Scientist: The target is an anti-sigma factor antagonist from Pseudomonadota: MSIELEAFPRDGMTVVVVKGEIDGSSAPKLQEKILPLLQNDSALVLDLGAVSYMSSAGLRMLLLLYRHAASHNGRVAIAGLAESIRDTMEITGFLKFFTVANSVDEALQTLKKG

The starting antibody Fv, numbered sequentially along each chain, is: VH: QVQLQESGPGLVKPSETLSLTCTVSGFSVTSYELHWVRQAPGKGLEWLGVIYERGETDYNTPFTSRLTISVDTSKNQFSLKLSSVTAADTAVYYCARSKYGYFDHWGQGTLVTVSS VL: EIVLTQSPDFQSVTPKEKVTITCRASQSVVLLLHWYQQKPDQSPKLLIKHASTLASGIPSRFSGSGSGTDFTLTINSLEAEDAATYYCQQSLTLPLTFGQGTKLEIK

Predicted starting complex, target first:
């Protein structure tokens, strides 16, 4: 199943919508496209509501995005995580590094406040 | 009980293909990421590559042209083929599984010697 | 490629002493740093996952700490069976990499 990505501005932030499966072949491609969007002092909402599967390559990609944002005083919120993916991130201790929201709208509101 | 067991020839001639099989029990090859790691005598650990639950692979850069990792779901096995071997490929080869980035179970290891 | 540098390479230790082994990453690995024990002629055994979480069945005298680039494995009261080589491993970026190892021997 192919991976699809759309990025667009909203509320002074960038929203990145991902659809499909994030695995060893797609994660590097997504990383290459998303990293440049994490500019200094910027905020990004990663909408994963249409992501049906995430391997460890996908989880690594999320942490790489976090690392990049942290080094550039940026922020990353994740919206729409499937329950299984959220549970995995909680068990591994990864969840605490991200703002996590049920929807893009919620994520945007949280990032506006801080 | 989770187990991984490497099998294959212990001696391979230079320029030939090293071929190993890892037989797994206690879990499905489709539920974990499956790795090959090797250790030359008296040396440290070197990651070779991975096959993911869905069949994609990633290989360590020096091996991209010589390494193939594949899975046989009907036998609950996965394999390594390393072509054009030299003495530098002499090592103990381990299969291992992961799901969250760490290797929680390893095979016992099998020594492969590359010698004419 | 993220290089992991362990310190020390070798340490001769007395039973019941506290032992500290460090692992420094050339780039931040956040918390994706794991520790293994390898005894002679055996496969590696997972000790610590994700910097600080003790693996199943591992004695509580083992602990891990750190984040980012600097990590520590601690054995609070060394026992004779802890004589082994210890490796750190990162899983943030491919290729997966290991430290060069720290060999502990009993005095």
């Amino acid at each position: 199943m192919s991976i699809e990505l759309e990025a667009f501005p909203r509320d002074g932030m960038t929203v990145v919508v991902v659809k499909g499966e994030i695995d060893g072949s797609s994660a590097p491609k997504l990383q290459e496209k998303i990293l440049p969007l994490l500019q200094n002092d910027s905020a990004l909402v990663l909408d994963l509501g249409a992501v049906s599967y995430m391997s460890s390559a996908g989880l690594r990609m999320l942490l790489l995005l976090y690392r990049h944002a942290a080094s550039h005083n940026g922020r990353v919120a994740i919206a729409g995580l499937a329950e299984s993916i959220r549970d995995t991130m909680e068990i591994t201790g990864f969840l605490k590094f991200f703002t996590v929201a049920n929807s893009v709208d919620e994520a945007l509101q949280t990032l506006k406040k801080g | 009980q989770v187990q991984l067991q490497e099998s294959g020839p212990g001696l391979v001639k230079p320029s030939e293909t090293l071929s190993l099989t890892c037989t797994v029990s206690g879990f499905s090859v489709t539920s974990y990421e499956l790795h090959w790691v090797r250790q030359a005598p008296g040396k440290g650990l070197e990651w070779l590559g991975v096959i993911y639950e869905r069949g994609e692979t990633d290989y360590n850069t020096p091996f991209t042209s010589r390494l193939t990792i594949s899975v046989d779901t009907s036998k609950n096995q996965f394999s390594l083929k390393l072509s054009s071997v030299t003495a530098a490929d002499t090592a103990v080869y381990y299969c291992a599984r992961s799901k969250y980035g760490y290797f929680d179970h390893w095979g016992q290891g099998t020594l492969v010697t590359v010698s004419s | 490629e993220i290089v992991l540098t362990q310190s020390p390479d070798f340490q001769s230790v007395t039973p019941k002493e506290k032992v500290t082994i460090t692992c420094r990453a050339s780039q931040s690995v956040v918390l994706l740093l794991h520790w293994y024990q390898q005894k002679p002629d055996q496969s590696p055994k997972l000790l610590i996952k994700h910097a600080s979480t003790l693996a199943s069945g591992i004695p509580s005298r083992f602990s891990g700490s750190g984040s980012g680039t600097d990590f520590t494995l601690t054995i609070n009261s060394l026992e004779a069976e802890d004589a082994a080589t210890y490796y750190c491993q990162q899983s943030l970026t491919l290729p997966l990499t290991f430290g060069q190892g720290t060999k502990l021997e009993i005095k």

Colleague: Every structure and binding outcome here comes from prediction, not measurement.

Scientist: The first round puts aspartate in place of heavy Glu56, which rests against the similarly charged target Asp23. Could that boost binding?

Colleague: No, predicted binding stays about level, so the starting design remains the parent. Aspartate adds a hydrogen bond to the backbone of target Gly24, but the repulsion from target Asp23 presumably persists.

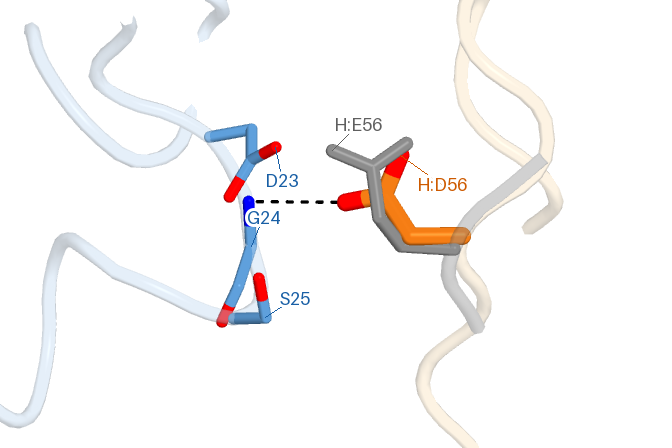
Aspartate in place of heavy Glu56 near target Asp23, Gly24 and Ser25, with the old side chain gray, the new one orange and target residues blue. Here and below, any dashes link polar atoms that lie close in one sampled model; the text follows the consensus of the predictions, so the two can differ.

Scientist: Heavy Glu33 hydrogen-bonds to target Ser56, including its backbone. Is serine in its place stronger, weaker or no change?

Colleague: Much weaker, by prediction, and no reliable pose emerges. Serine may lack the reach or charge to hold target Ser56.

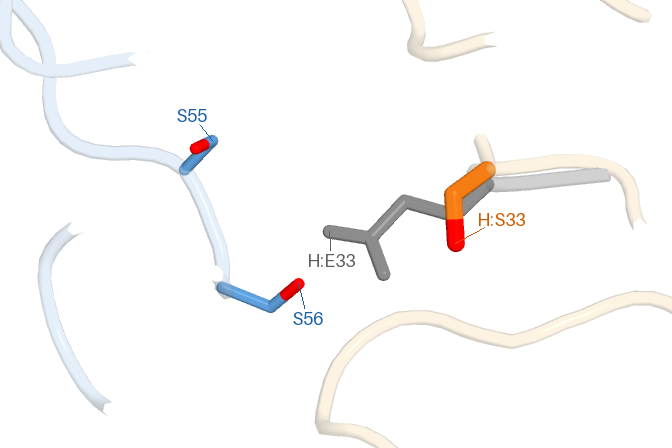
Serine in place of heavy Glu33, laid onto the parent's pose, with target Ser55 and Ser56.

Scientist: Heavy Tyr52 lies against target Gly24 and hydrogen-bonds to target Arg60. How does arginine in its place stack up against the parent?

Colleague: Far behind in predicted binding, with the pose uncertain. Losing the ring and bringing a positive charge near target Arg60 could both hurt.

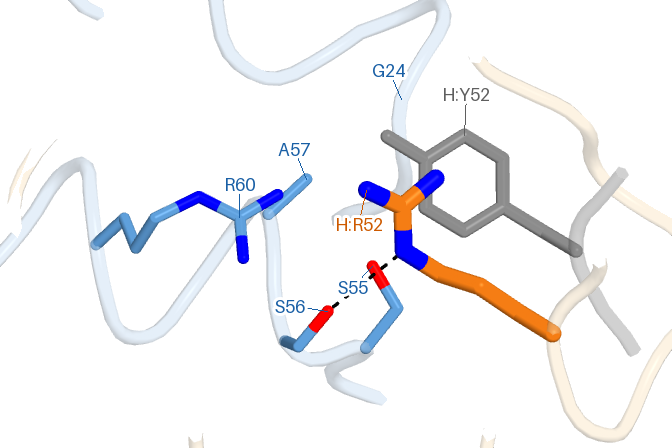
Arginine in place of heavy Tyr52, with target Gly24, Ser56 and Arg60.

Scientist: Light His50 contacts target Thr92 and Phe94. Could threonine in its place improve binding?

Colleague: No, binding is expected to stay level, so the parent stands. Threonine only grazes target Thr92, while heavy Glu56 gains hydrogen bonds to target Ser25 and the backbone of target Gly24, perhaps compensating.

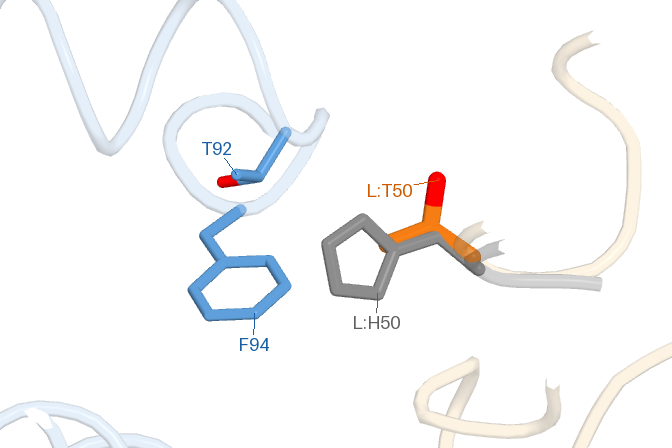
Threonine in place of light His50, with target Thr92 and Phe94.

Scientist: Next come proline in place of heavy Glu53, which brushes target Tyr53 and Ser55, and histidine in place of light Leu31, which nestles against target Phe94 and Phe97. Stronger, weaker or no change?

Colleague: Predicted to be much weaker, without a dependable pose. Proline could distort its loop, or histidine could suit the aromatic patch poorly; this round cannot separate them.

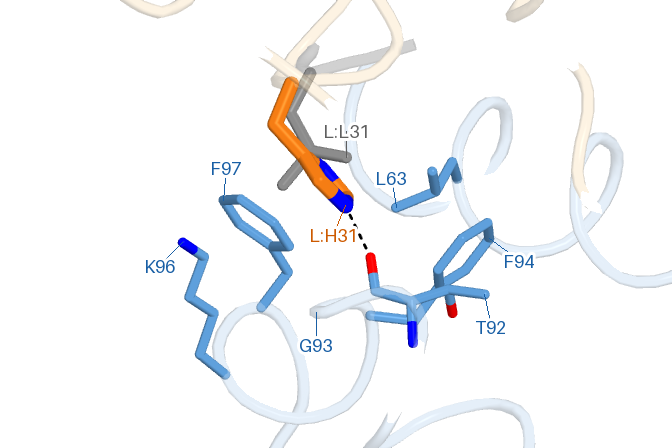
Histidine in place of light Leu31, with target Leu63, Phe94 and Phe97.

Scientist: Light Thr93 touches target Leu64. How does glutamate in its place compare with the parent?

Colleague: Ahead in predicted binding, so it becomes the parent. Glutamate keeps that contact and forms a salt bridge with target Arg67, the likely source of the gain. Heavy Glu56 also settles against target Ser25.

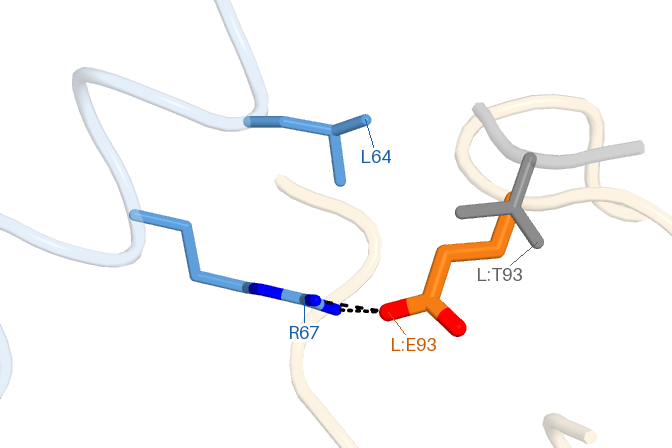
Glutamate in place of light Thr93, with target Leu64 and Arg67.

Scientist: Light Ser91 skims target Arg60, and light Leu94 leans on it. Could arginine in place of light Ser91, with threonine in place of light Leu94, strengthen binding?

Colleague: No, predicted binding falls sharply, and the pose is unresolved. Repulsion from target Arg60, crowding or lost leucine packing might each contribute.

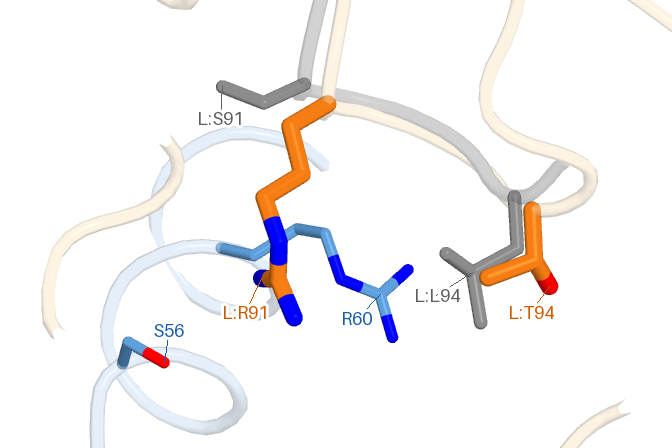
Arginine in place of light Ser91 and threonine in place of light Leu94, with target Ser56 and Arg60.

Scientist: Now take arginine in place of heavy Lys99, whose backbone hydrogen-bonds to target Ser56, and proline in place of light Glu93, which engages target Leu64 and Arg67. Stronger, weaker or unchanged?

Colleague: Much weaker, as modelled. The arginine has no lasting target contact, and the proline only brushes target Arg60. Losing the salt bridge plausibly matters, though either edit could be responsible.

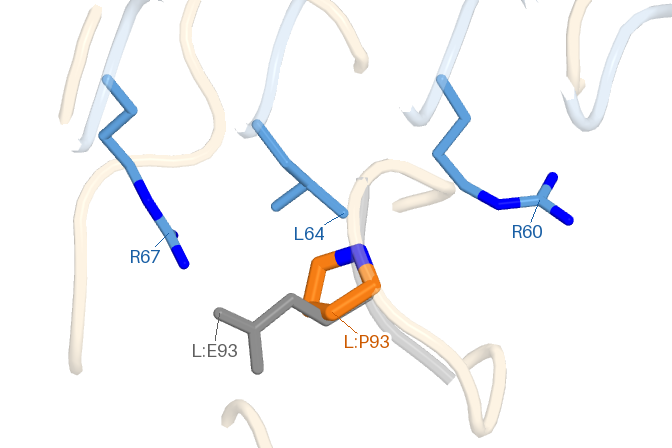
Proline in place of light Glu93, with target Arg60, Leu64 and Arg67.

Scientist: Light Leu92, in its chain's third binding loop, sits against the helical target residues Leu63, Leu64 and Arg67. How does histidine in its place fare?

Colleague: Far behind the parent in the predictions, with no trustworthy pose. A polar ring probably fits this largely hydrophobic surface poorly.

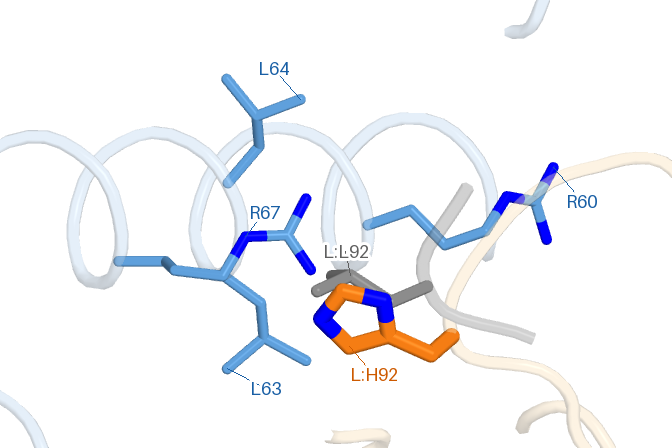
Histidine in place of light Leu92, with target Arg60, Leu63, Leu64 and Arg67.

Scientist: Heavy Tyr100, in the third heavy loop, covers target Leu59, Thr88 and Thr92. Could methionine in its place boost binding?

Colleague: No, computed binding is about level, and tyrosine stays. Methionine still reaches target Leu59 and Thr88, though light Leu94 loses its packing against target Arg60. Nonpolar bulk may be enough without a ring.

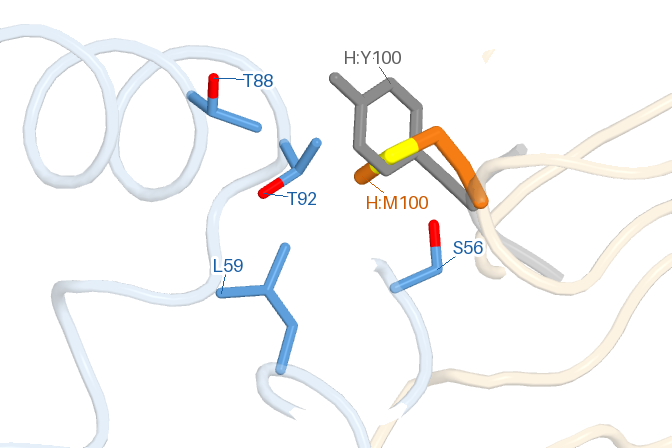
Methionine in place of heavy Tyr100, with target Leu59, Thr88 and Thr92.

Scientist: How would you sort serine in place of light Leu92, the leucine against target Leu63, Leu64 and Arg67: stronger, weaker or no change?

Colleague: Weaker, by prediction. Serine hardly reaches the helix. Light Val30 slips off target Tyr66, and light Leu31 off target Phe94 and Phe97, although light Leu32 picks up target Thr92. Leucine here seems to help seat the neighboring loop too.

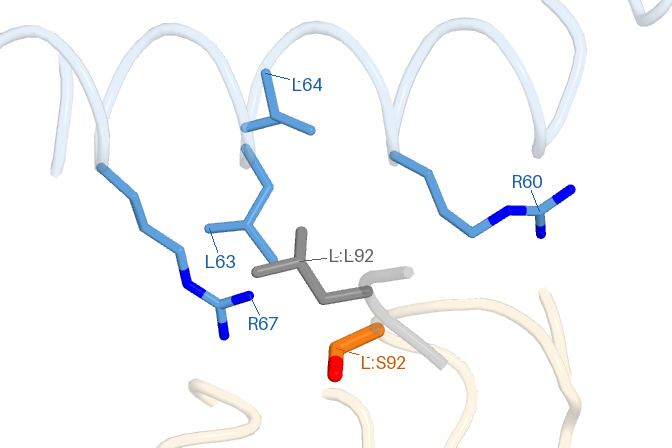
Serine in place of light Leu92, with target Arg60, Leu63, Leu64 and Arg67.

Scientist: Light Ala51, in the second light loop, has no consistent target contact. How does isoleucine in its place stack up?

Colleague: Ahead in modelled binding, making it the new parent. Isoleucine has no consistent contact either, but light Leu31 now meets target Leu63. The effect may be indirect; the contacts do not establish why.

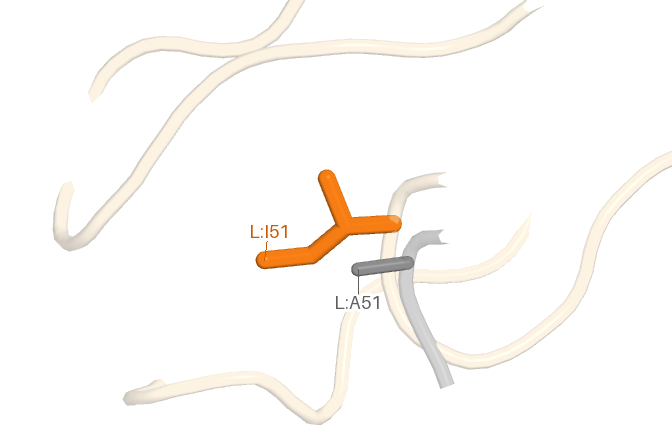
Isoleucine in place of light Ala51, with no target residue close enough to draw.

Scientist: Could glycine in place of heavy Tyr100, the ring over target Leu59, Thr88 and Thr92, improve binding?

Colleague: No, a large loss is predicted. Glycine merely grazes target Ser56, and light Leu31 loses target Leu63, though heavy Glu56 gains a hydrogen bond to target Ser25. Removing the side chain probably leaves a gap and loosens the loop.

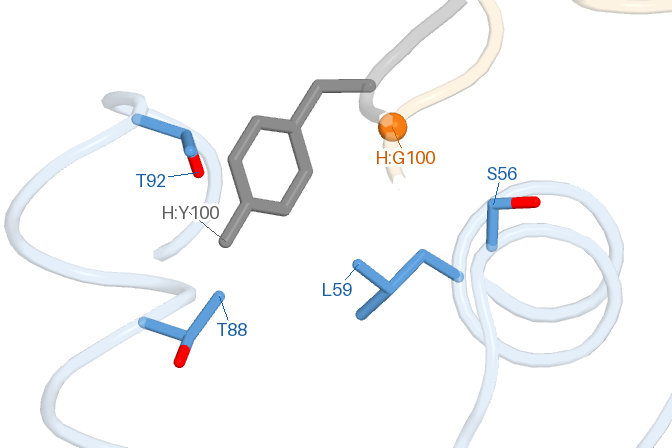
Glycine in place of heavy Tyr100, with target Ser56, Leu59, Thr88 and Thr92.

Scientist: What about tyrosine in place of light Leu92, at its contact with target Leu63, Leu64 and Arg67: stronger, weaker or unchanged?

Colleague: Expected to be much weaker, with no settled pose. Taken with histidine and serine, this suggests the site needs leucine's shape as well as its hydrophobicity.

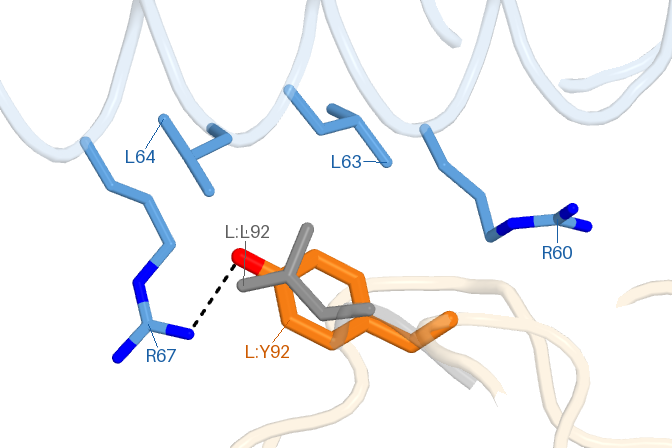
Tyrosine in place of light Leu92, with target Arg60, Leu63, Leu64 and Arg67.

Scientist: Light Ser91 only skims target Arg60. How does glutamate in its place compare with the parent?

Colleague: Behind it in predicted binding. Glutamate also just skims that arginine, forming no salt bridge, and the backbone of heavy Lys99 loses its hydrogen bond to target Ser56. There may be room here only for a small residue.

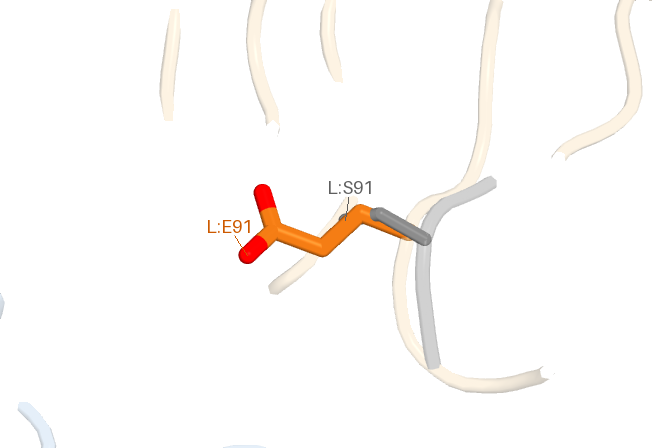
Glutamate in place of light Ser91, with no target residue close enough to draw.

Scientist: Consider leucine in place of heavy Tyr100, which covers target Leu59, Thr88 and Thr92, plus isoleucine in place of light Leu31, which meets target Leu63, Gly93, Phe94 and Phe97. Could they boost binding?

Colleague: No, it is predicted to stay about level, and neither is kept. The new leucine lightly touches target Ser56, Leu59 and Thr92, while the isoleucine retains target Phe94 and Phe97. Both positions appear to tolerate another sizable hydrophobic residue.

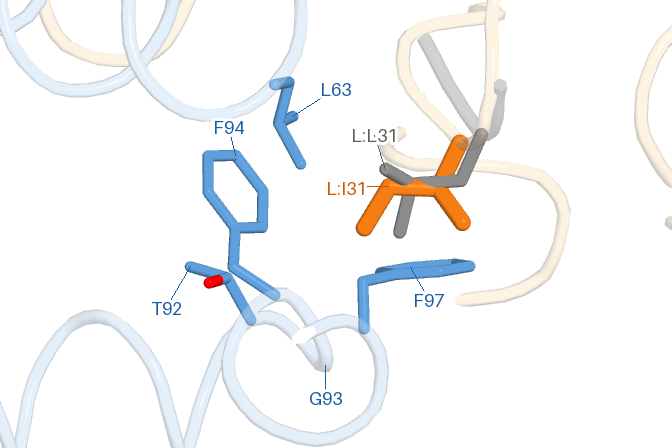
Isoleucine in place of light Leu31, with target Leu63, Gly93, Phe94 and Phe97.

Scientist: This round pairs aspartate in place of heavy Glu56, beside target Asp23 and Ser25, with methionine in place of light Leu92, against target Leu63, Leu64 and Arg67. Stronger, weaker or no change?

Colleague: Much weaker, as computed. Methionine keeps leucine's partners, and aspartate again bonds to the backbone of target Gly24. Heavy Glu33 and Glu53 gain hydrogen bonds while heavy Lys99 loses its own, so the contacts do not explain the drop. Aspartate alone is neutral on the starting design, which casts suspicion on methionine without proving it.

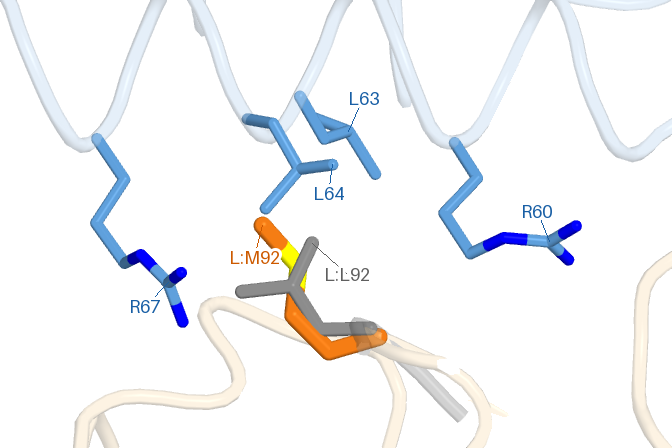
Methionine in place of light Leu92, with target Arg60, Leu63, Leu64 and Arg67.

Scientist: Heavy Glu33 and the backbone of heavy Lys99 both hydrogen-bond to target Ser56. How does aspartate in place of heavy Glu33, with leucine in place of heavy Lys99, stack up?

Colleague: Ahead of the parent in predicted binding, and both edits are kept. Aspartate holds the bond to target Ser56, leucine only brushes that serine, and heavy Glu53 gains a hydrogen bond to target Tyr53. The loops may sit more comfortably, but neither edit can be credited alone.

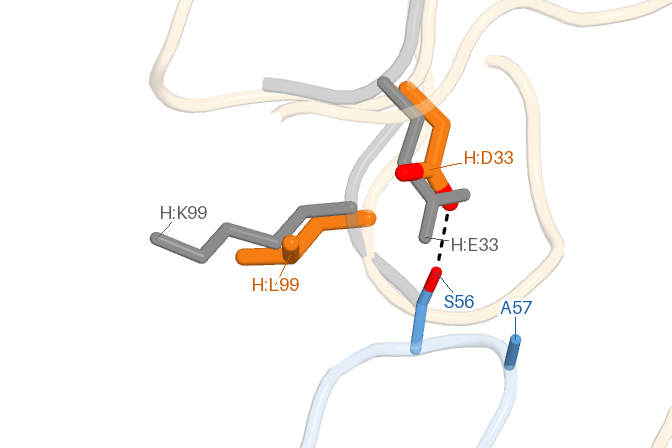
Aspartate in place of heavy Glu33 and leucine in place of heavy Lys99, with target Ser56 and Ala57.

Scientist: Which design ranks highest overall?

Colleague: The one carrying heavy Asp33 and Leu99 with light Ile51 and Glu93. It is predicted to bind far better than the start, with a confidently modelled interface: VH: QVQLQESGPGLVKPSETLSLTCTVSGFSVTSYDLHWVRQAPGKGLEWLGVIYERGETDYNTPFTSRLTISVDTSKNQFSLKLSSVTAADTAVYYCARSLYGYFDHWGQGTLVTVSS VL: EIVLTQSPDFQSVTPKEKVTITCRASQSVVLLLHWYQQKPDQSPKLLIKHISTLASGIPSRFSGSGSGTDFTLTINSLEAEDAATYYCQQSLELPLTFGQGTKLEIK

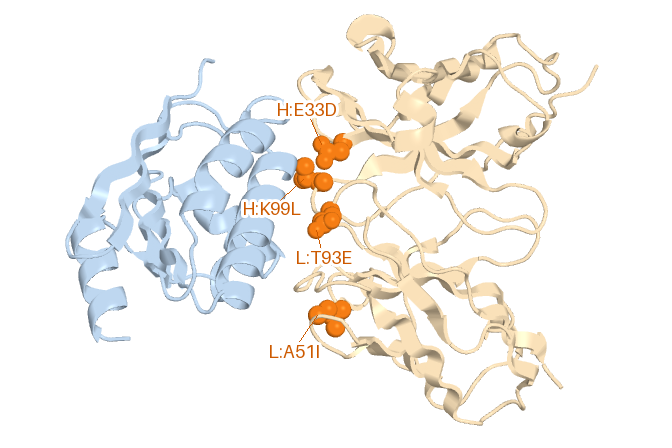
The whole final complex, with the target pale blue, the binder pale orange and side chains that differ from the start as orange spheres.

Scientist: So what does this target want from a binder?

Colleague: The predictions favor hydrophobic packing on its helices. Light Val30, Leu31 and Leu32 cover the patch of target Leu63, Tyr66, Phe94 and Phe97. Light position 92 prefers leucine over everything tried, and light Glu93 supplies an acid for target Arg67. Heavy position 100 needs bulk, though apparently not a ring, and light Ile51 helps without steady contact.

On the polar side, they favor an acid at heavy position 33 for target Ser56, best seen as aspartate alongside heavy Leu99, and heavy Tyr52 for target Arg60. Heavy Arg54, never varied, forms salt bridges with target Glu21 and Asp23.

They disfavor serine at heavy position 33, glycine at heavy position 100, arginine near target Arg60, and long charged residues at light position 91. An opposite charge nearby seems to help only when the side chain can reach it without disturbing its neighbors.